# Shaping a nanobody against a DUF302 protein

The target is a DUF302 domain-containing protein from the PVC group.

Target sequence: MLYVRESSNSFGQVCKKLHEAAAENKFGVLGVHDLKDKMQSKGVAFDHECRVFDVCNPGKAKTVLESDMSVSTALPCRISVYEEYGTVKVATLKPTDVLALFQRPDLEPVAREVEDAMVRMIDAACNA

Starting nanobody, numbered sequentially along its chain: QVQLQESGGGLVQSGGSLRLSCAASRNISDFNEMGWYRQAPGNQRELVASIFSDGDTIYVDSVKGRFTISRDIAENTVYLQMNSLNPEDTAVYYCKGGLLGGVAAENYWGKGTQVTVSS

The predicted pose of the binder on its target:
Amino acid sequence: MLYVRESSNSFGQVCKKLHEAAAENKFGVLGVHDLKDKMQSKGVAFDHECRVFDVCNPGKAKTVLESDMSVSTALPCRISVYEEYGTVKVATLKPTDVLALFQRPDLEPVAREVEDAMVRMIDAACNA
Amino acid sequence: QVQLQESGGGLVQSGGSLRLSCAASRNISDFNEMGWYRQAPGNQRELVASIFSDGDTIYVDSVKGRFTISRDIAENTVYLQMNSLNPEDTAVYYCKGGLLGGVAAENYWGKGTQVTVSS
Repeated sequence: MLYVRESSNSFGQVCKKLHEAAAENKFGVLGVHDLKDKMQSKGVAFDHECRVFDVCNPGKAKTVLESDMSVSTALPCRISVYEEYGTVKVATLKPTDVLALFQRPDLEPVAREVEDAMVRMIDAACNA
Repeated sequence: QVQLQESGGGLVQSGGSLRLSCAASRNISDFNEMGWYRQAPGNQRELVASIFSDGDTIYVDSVKGRFTISRDIAENTVYLQMNSLNPEDTAVYYCKGGLLGGVAAENYWGKGTQVTVSS
């Protein structure tokens, strides 16, 4: 389901470290969506820090899509950094659990490689 | 091979402005992300601002409202407009380009340009 970590690092530091960790794990950052800023810019009151990172390993994405294009509905991978009850958290849907919804057990090894890398990125962002 | 070349750095008084430019050797629309990073002596290189392929931008909190990242695709150039500079902005500023390669994401860096803000 979810892989979730808490961090004692500040929200800004976690976001910085996650951005760096994506590059170190050969993932491109396709977007960073600051949901607080986006809602406030539209006049919607929202005070909670929340940033969603869209990340992609192009080789793994190609492998999955060549096998089943419908998996594009679950791409790119997303990692959310948010504040909740005074704590900074980083979370993602586990690629292995997401892929199970597509009933493609032959793709589980690729999903596990992606998941292992995403866990490394999240851990690096959350560790002191 | 990708080459990025920064320009526009220099010495400026506190409260002043500078505009940095980053010229790329290939079409900048090919990058999933282009950004500016800075490194002060004794510190790690840190993100300042990024612009993504859809034109969306993100800034580190310390520069929000003062700095603006932009790009000119026709000129193959990314800019950083820096206003209301203070001595804490003193650093070497680096341009970064992120590309999705055939099997992995790749990152390219410029050589950097010095920005010095005097009090």

All structures, gains, losses and neutral results here are computed estimates, not measurements.

## 1. Position 52

The first variant changes F to Y at position 52, in the binder's CDR2. The phenylalanine lies against a target strand, along V29, L30, G31 and V32. Predicted affinity falls, and the starting design stays. The variant has no reliable modelled placement, so we can only suspect that the added hydroxyl suits this largely nonpolar patch poorly.

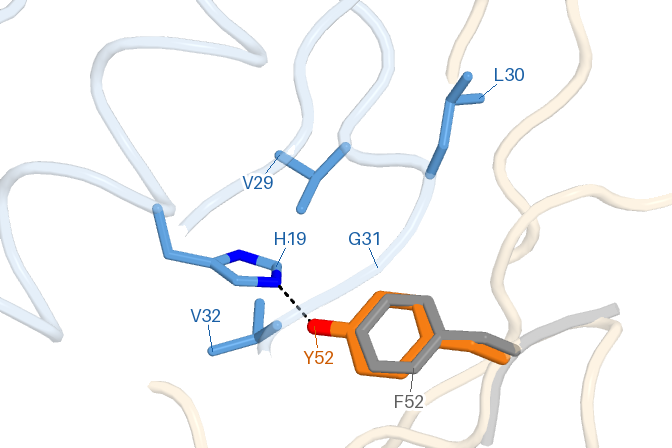
F to Y at position 52, with the old side chain gray, the new one orange, and target H19 and V29 to V32 blue. Only one of the repeated predictions is pictured each time, with dashes for its possible hydrogen bonds; only those that persist from model to model count as bonds in the text.

## 2. Position 32

Next comes N to H at position 32, in CDR1. The asparagine hydrogen-bonds to the backbone of target V29 and rests on L30. The result is a large predicted gain, and this becomes the best design so far.

Histidine lacks that hydrogen bond in this model but covers target G28 as well as L30. The framework contacts shift too: binder E46 forms a salt bridge with target K16, and binder L47 meets target E20 through packing and a backbone hydrogen bond, while binder K64 loses its salt bridge to target D34. The flat ring may fit the strand better and reseat the whole nanobody.

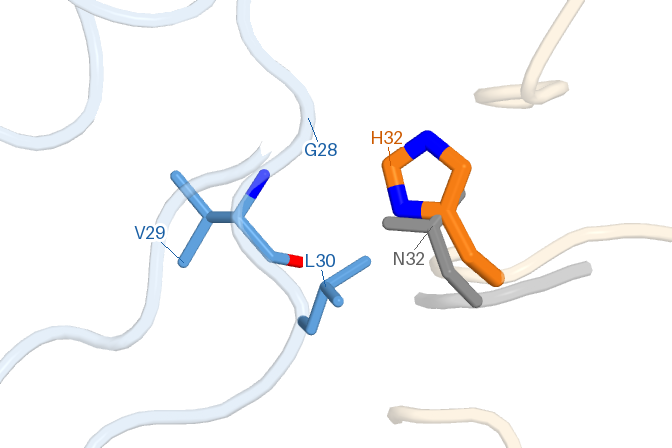
N to H at position 32, beside target G28, V29 and L30.

## 3. Position 56

With H32 carried forward, this variant changes D to S at position 56, where the CDR2 aspartate only grazes target K38. The change is predicted to be very damaging and is dropped. No dependable complex emerges. So faint a contact hardly explains the loss, though aspartate may contribute through its charge or the shape of the loop.

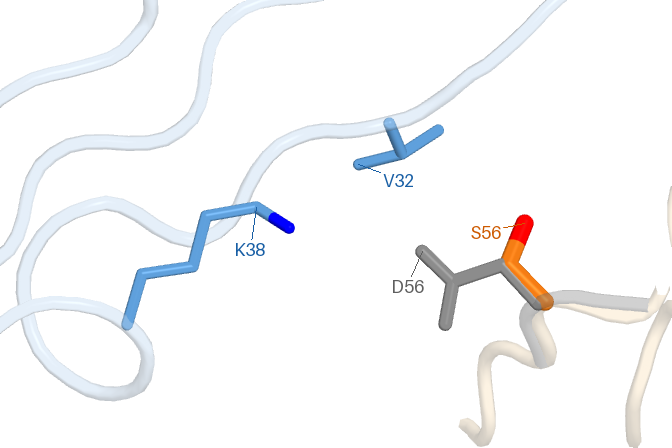
D to S at position 56, overlaid on the earlier design's pose, with target V32 and K38.

## 4. Positions 52 and 104

Two changes come together: F to Y at position 52 and A to Q at position 104, in CDR3. Binder F52 now touches target H19 as well as the strand, and binder A104 leans on target K26. Predicted affinity falls sharply, so the pair is set aside.

The tyrosine hydrogen-bonds to target H19 and the glutamine stays against K26, but binder L47 and I58 lose their packing against target E20 and H19, respectively. This variant alone cannot tell us which change is responsible.

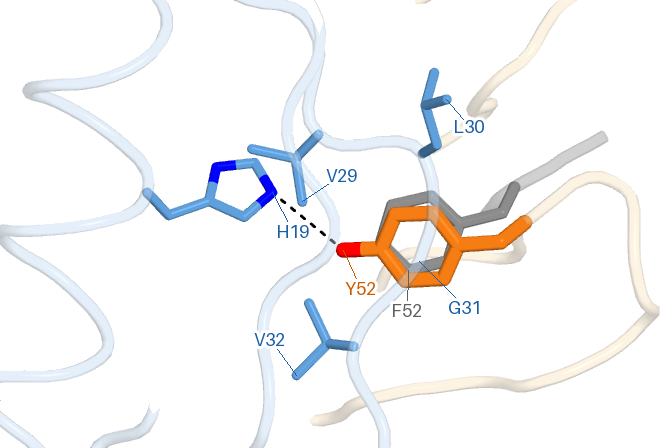
F to Y at position 52 in the paired variant, with target H19 and V29 to V32.

## 5. Position 52

Here F to Y at position 52 is the only change to the best design so far, replacing the ring that spans target H19 and the strand. A large predicted loss follows, and F52 stays.

Tyrosine again hydrogen-bonds to target H19. Binder I58 trades target H19 for R51, and binder L47 stops packing against target E20. Tyrosine is thus enough to do the damage, probably because accommodating its hydroxyl disturbs neighbouring contacts. A new hydrogen bond need not be a net benefit.

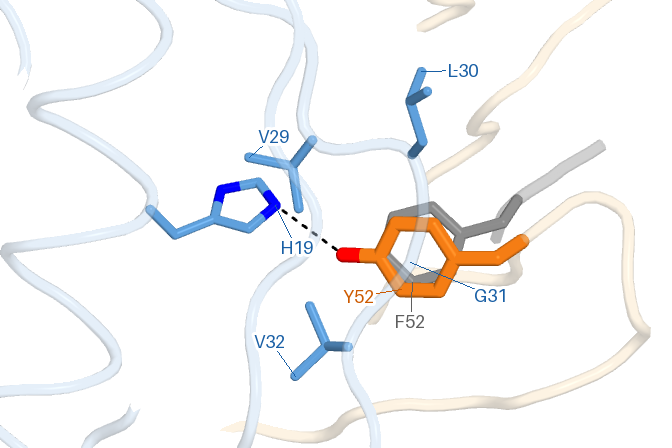
F to Y at position 52, with target H19, V29, L30, G31 and V32.

## 6. Position 33

The change is E to A at position 33, in CDR1, where the glutamate both touches and hydrogen-bonds to target H19. This is predicted to diminish binding greatly, so E33 remains. The variant cannot be placed with confidence. Alanine is short and its side chain accepts no hydrogen bond, which suggests that the link to H19 is an anchor.

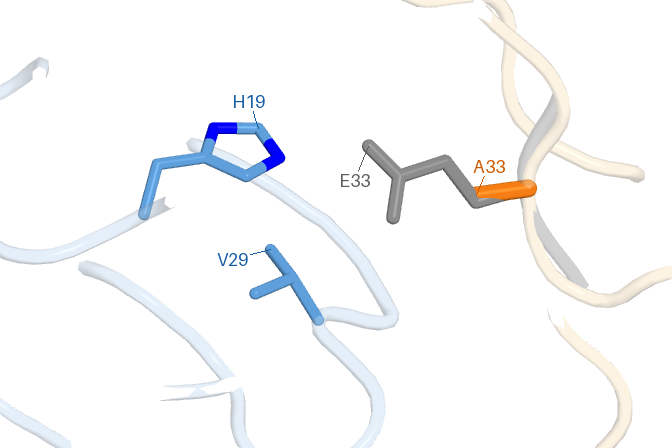
E to A at position 33, overlaid on the earlier design's pose, with target H19 and V29.

## 7. Position 56

This variant changes D to G at position 56, removing the side chain that brushes target K38. Predicted affinity falls, and D56 is retained. Glycine makes no lasting target contact, and binder L47 loses both its packing and its hydrogen bond with target E20. Since serine also fares badly, aspartate may help orient the binder indirectly.

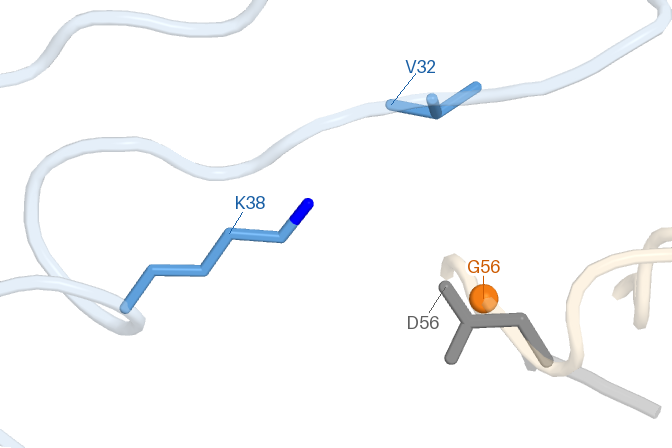
D to G at position 56, with target V32 and K38.

## 8. Positions 52 and 54

Within CDR2, F to Y at position 52 joins D to N at position 54. The phenylalanine covers target H19 and the strand, whereas the aspartate has no consistent partner. The pair is predicted to be strongly damaging and is not kept.

Asparagine finds no partner either. Tyrosine holds the strand but leaves target H19, and binder L47 and I58 again lose packing. The resemblance to variant 5 makes tyrosine the likelier cause.

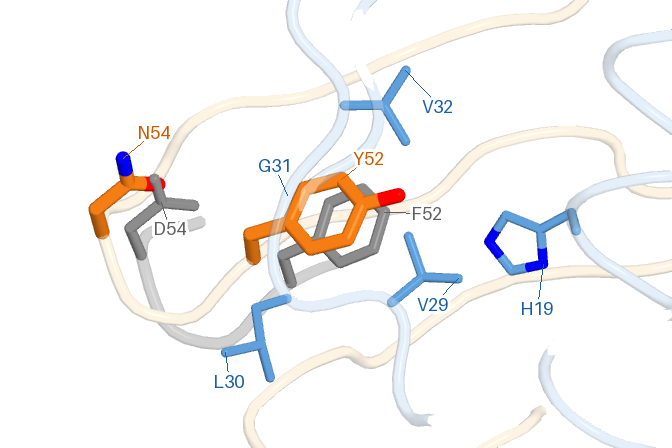
F to Y at position 52 and D to N at position 54, with target H19 and V29 to V32.

## 9. Position 52

Now the ring against target H19 and V29 to V32 changes from F to H at position 52. Predicted affinity falls steeply, leaving F52 in place.

Histidine touches target V29 and hydrogen-bonds to its backbone but gives up the rest of the patch, and binder I58 parts from target H19. Taken with the tyrosine variants, this suggests that the site prefers a broad, wholly nonpolar ring.

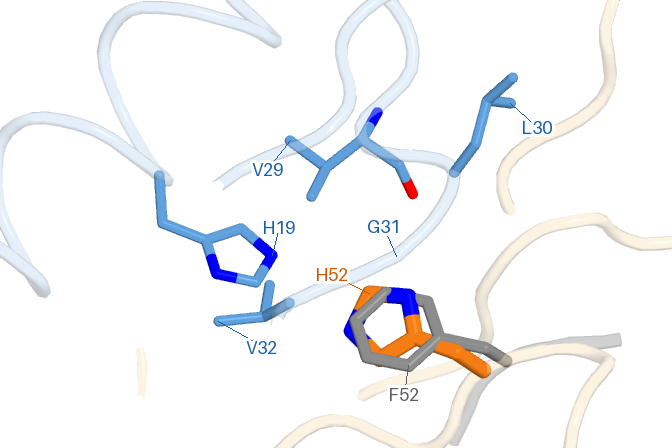
F to H at position 52, with target H19 and V29 to V32.

## 10. Position 104

In CDR3, A to G at position 104 removes the methyl group resting on target K26. The predicted loss is large, and the change is discarded. Modelling gives no trustworthy arrangement of the complex. Glycine may both sacrifice the contact and loosen a loop whose neighbouring residues bond to the target through their backbone.

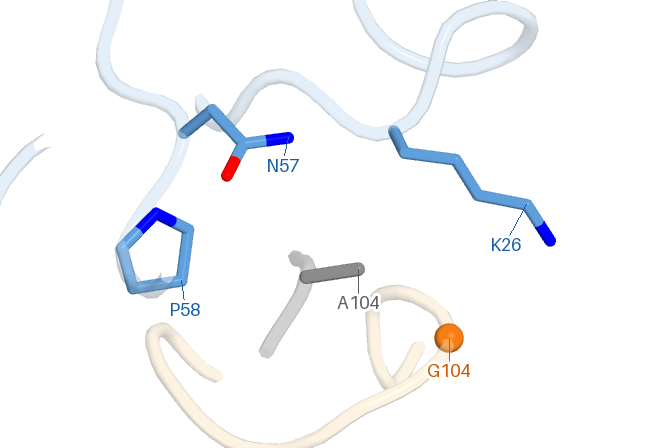
A to G at position 104, overlaid on the earlier design's pose, with target K26, N57 and P58.

## 11. Position 103

This variant changes V to T at position 103, a CDR3 residue whose backbone hydrogen-bonds to that of target G59. It is predicted to diminish binding severely, so V103 stays. No clear binding position emerges. The contact does not explain this, since threonine offers the same backbone groups; perhaps its hydroxyl favors another loop shape.

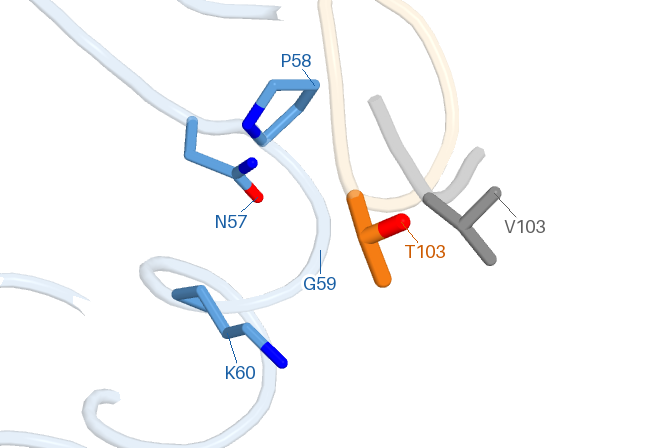
V to T at position 103, overlaid on the earlier design's pose, with target N57 to K60.

## 12. Positions 54 and 104

Here D to N at position 54 accompanies A to Q at position 104. The aspartate has no stable target contact, and the alanine sits against target K26. Predicted affinity rises, and both changes join H32 in the best design so far.

Binder N54 remains unpartnered and Q104 still meets target K26, so the contacts do not explain the gain. Removing a negative charge or offering lysine a longer side chain might help, but neither change is isolated. Both appeared earlier in losing variants alongside Y52, showing how a harmful companion can obscure a usable change.

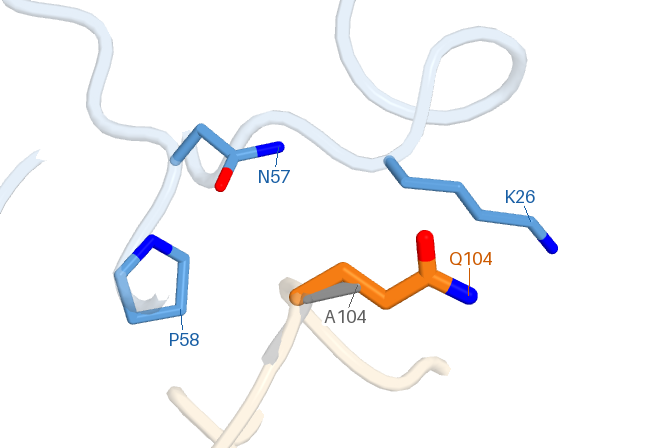
A to Q at position 104, with target K26, N57 and P58.

## 13. Position 102

The next change is G to E at position 102, in CDR3, where glycine skims target P58 and G59. It is predicted to boost binding and is carried forward. Glutamate touches the same residues just as lightly, so no new contact accounts for the gain. It may stiffen the loop or benefit from longer-range attraction to target lysines.

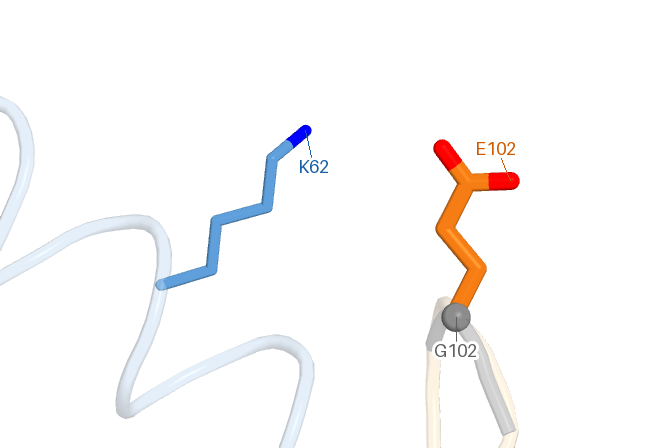
G to E at position 102, with target K62.

## 14. Positions 50 and 96

This variant combines S to G at position 50, in CDR2, with K to Y at position 96, in CDR3. The serine lightly touches target H19, and the lysine target A23. Predicted affinity is about unchanged, and neither change is adopted.

Glycine has no steady contact, tyrosine grazes target H19, and binder Y37 gains packing against target E20. These positions may be permissive, or the two effects may cancel.

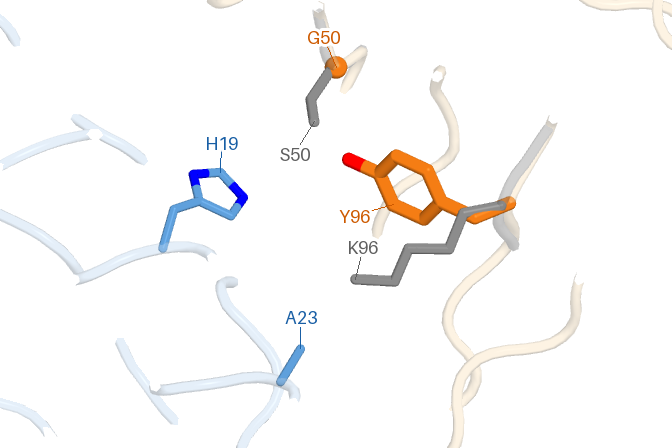
S to G at position 50 and K to Y at position 96, with target H19 and A23.

## 15. Position 105

In CDR3 the change is A to Q at position 105. Alanine nestles against target K26 and F27, and its backbone hydrogen-bonds to that of K26. Glutamine is predicted to be tolerated, with no clear benefit, so A105 stays.

The backbone bond survives and packing extends to target G28, while binder F52 loses touch with target H19. The added and lost contacts may roughly balance.

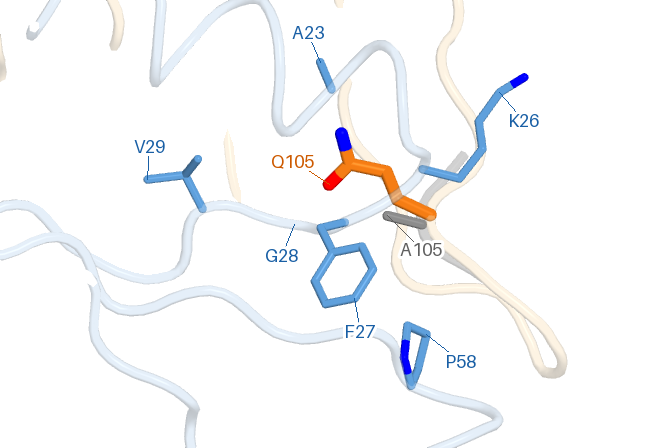
A to Q at position 105, with target A23, K26 to V29 and P58.

## 16. Position 105

The same alanine, lying against target K26 and F27, now changes from A to T at position 105. This brings a large predicted loss and is not kept.

Threonine still hydrogen-bonds to the backbone of target K26, but the backbone-to-backbone pairing is gone, and packing moves from K26 and F27 to G28. Because the longer glutamine is tolerated, size alone is an unlikely cause. Threonine's branch next to the backbone may push the loop out of alignment.

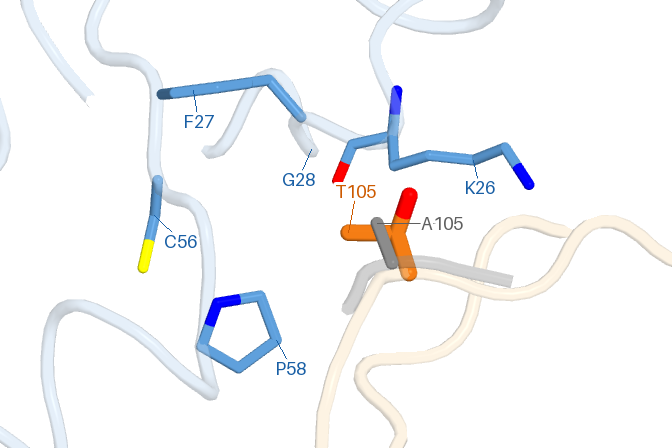
A to T at position 105, with target K26, F27, G28, C56 and P58.

## 17. Positions 104 and 107

Both changes lie in CDR3: Q to H at position 104 and N to L at position 107. The glutamine rests on target K26, and the asparagine hydrogen-bonds to the backbone of target A23. Together they are predicted to be highly damaging, and both are dropped.

Histidine still contacts target K26, but leucine loses the hydrogen bond and merely brushes A23. Binder L47 stops packing against target E20, and binder F52 and I58 leave target H19, although binder D56 gains a salt bridge with target K38. The missing bond to A23 is a plausible cause, but the two changes cannot be separated.

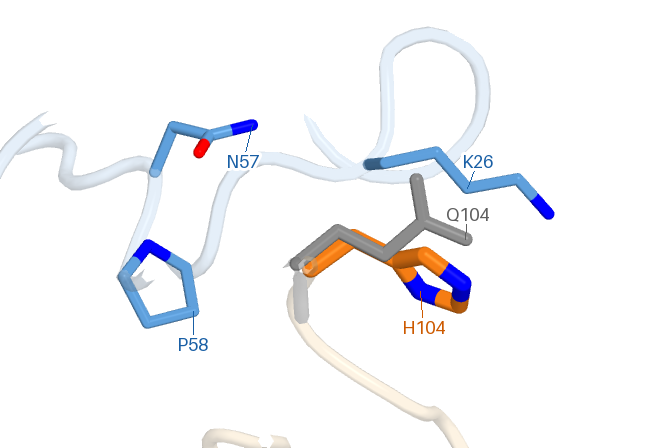
Q to H at position 104, with target K26, N57 and P58.

## The resulting design and what the predictions favor

The best design overall is variant 13, with a large predicted gain over the start and a confidently modelled interface. It carries N to H at position 32, D to N at position 54, G to E at position 102 and A to Q at position 104.

Final sequence: QVQLQESGGGLVQSGGSLRLSCAASRNISDFHEMGWYRQAPGNQRELVASIFSNGDTIYVDSVKGRFTISRDIAENTVYLQMNSLNPEDTAVYYCKGGLLGEVQAENYWGKGTQVTVSS

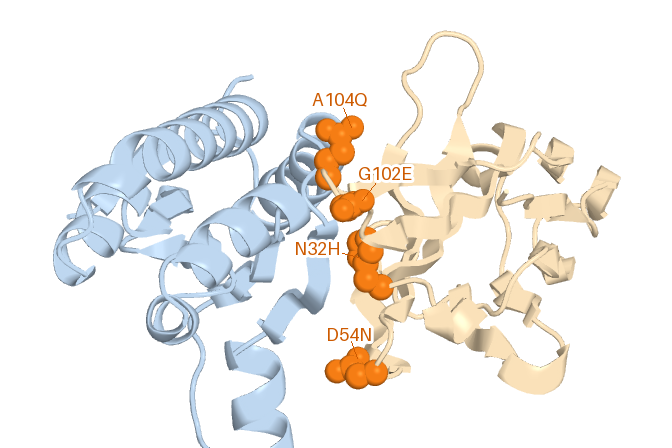
The final complex, with the target pale blue, the binder pale orange and side chains that differ from the start as orange spheres.

Along the target strand from G28 to V32, the predictions favor two binder rings: histidine at 32, which in the final model also hydrogen-bonds to the backbone of target V29, and nonpolar phenylalanine at 52. At the target helix bearing K16, H19 and E20, they favor glutamate at binder position 33 as a partner for H19, supported by binder E46, L47 and I58.

In CDR3, they favor keeping the backbone bonds from binder V103 to target G59 and from binder A105 to target K26, with glutamine also tolerated at 105. Glutamate is preferred at 102, as is glutamine at 104 together with asparagine at 54. Aspartate at 56 and probably asparagine at 107 are worth retaining.

The predictions argue against polar rings at 52, alanine at 33, serine or glycine at 56, glycine at 104, and threonine at 103 or 105. They also disfavor gaining a hydrogen bond or salt bridge at the expense of the packing around target H19 and E20.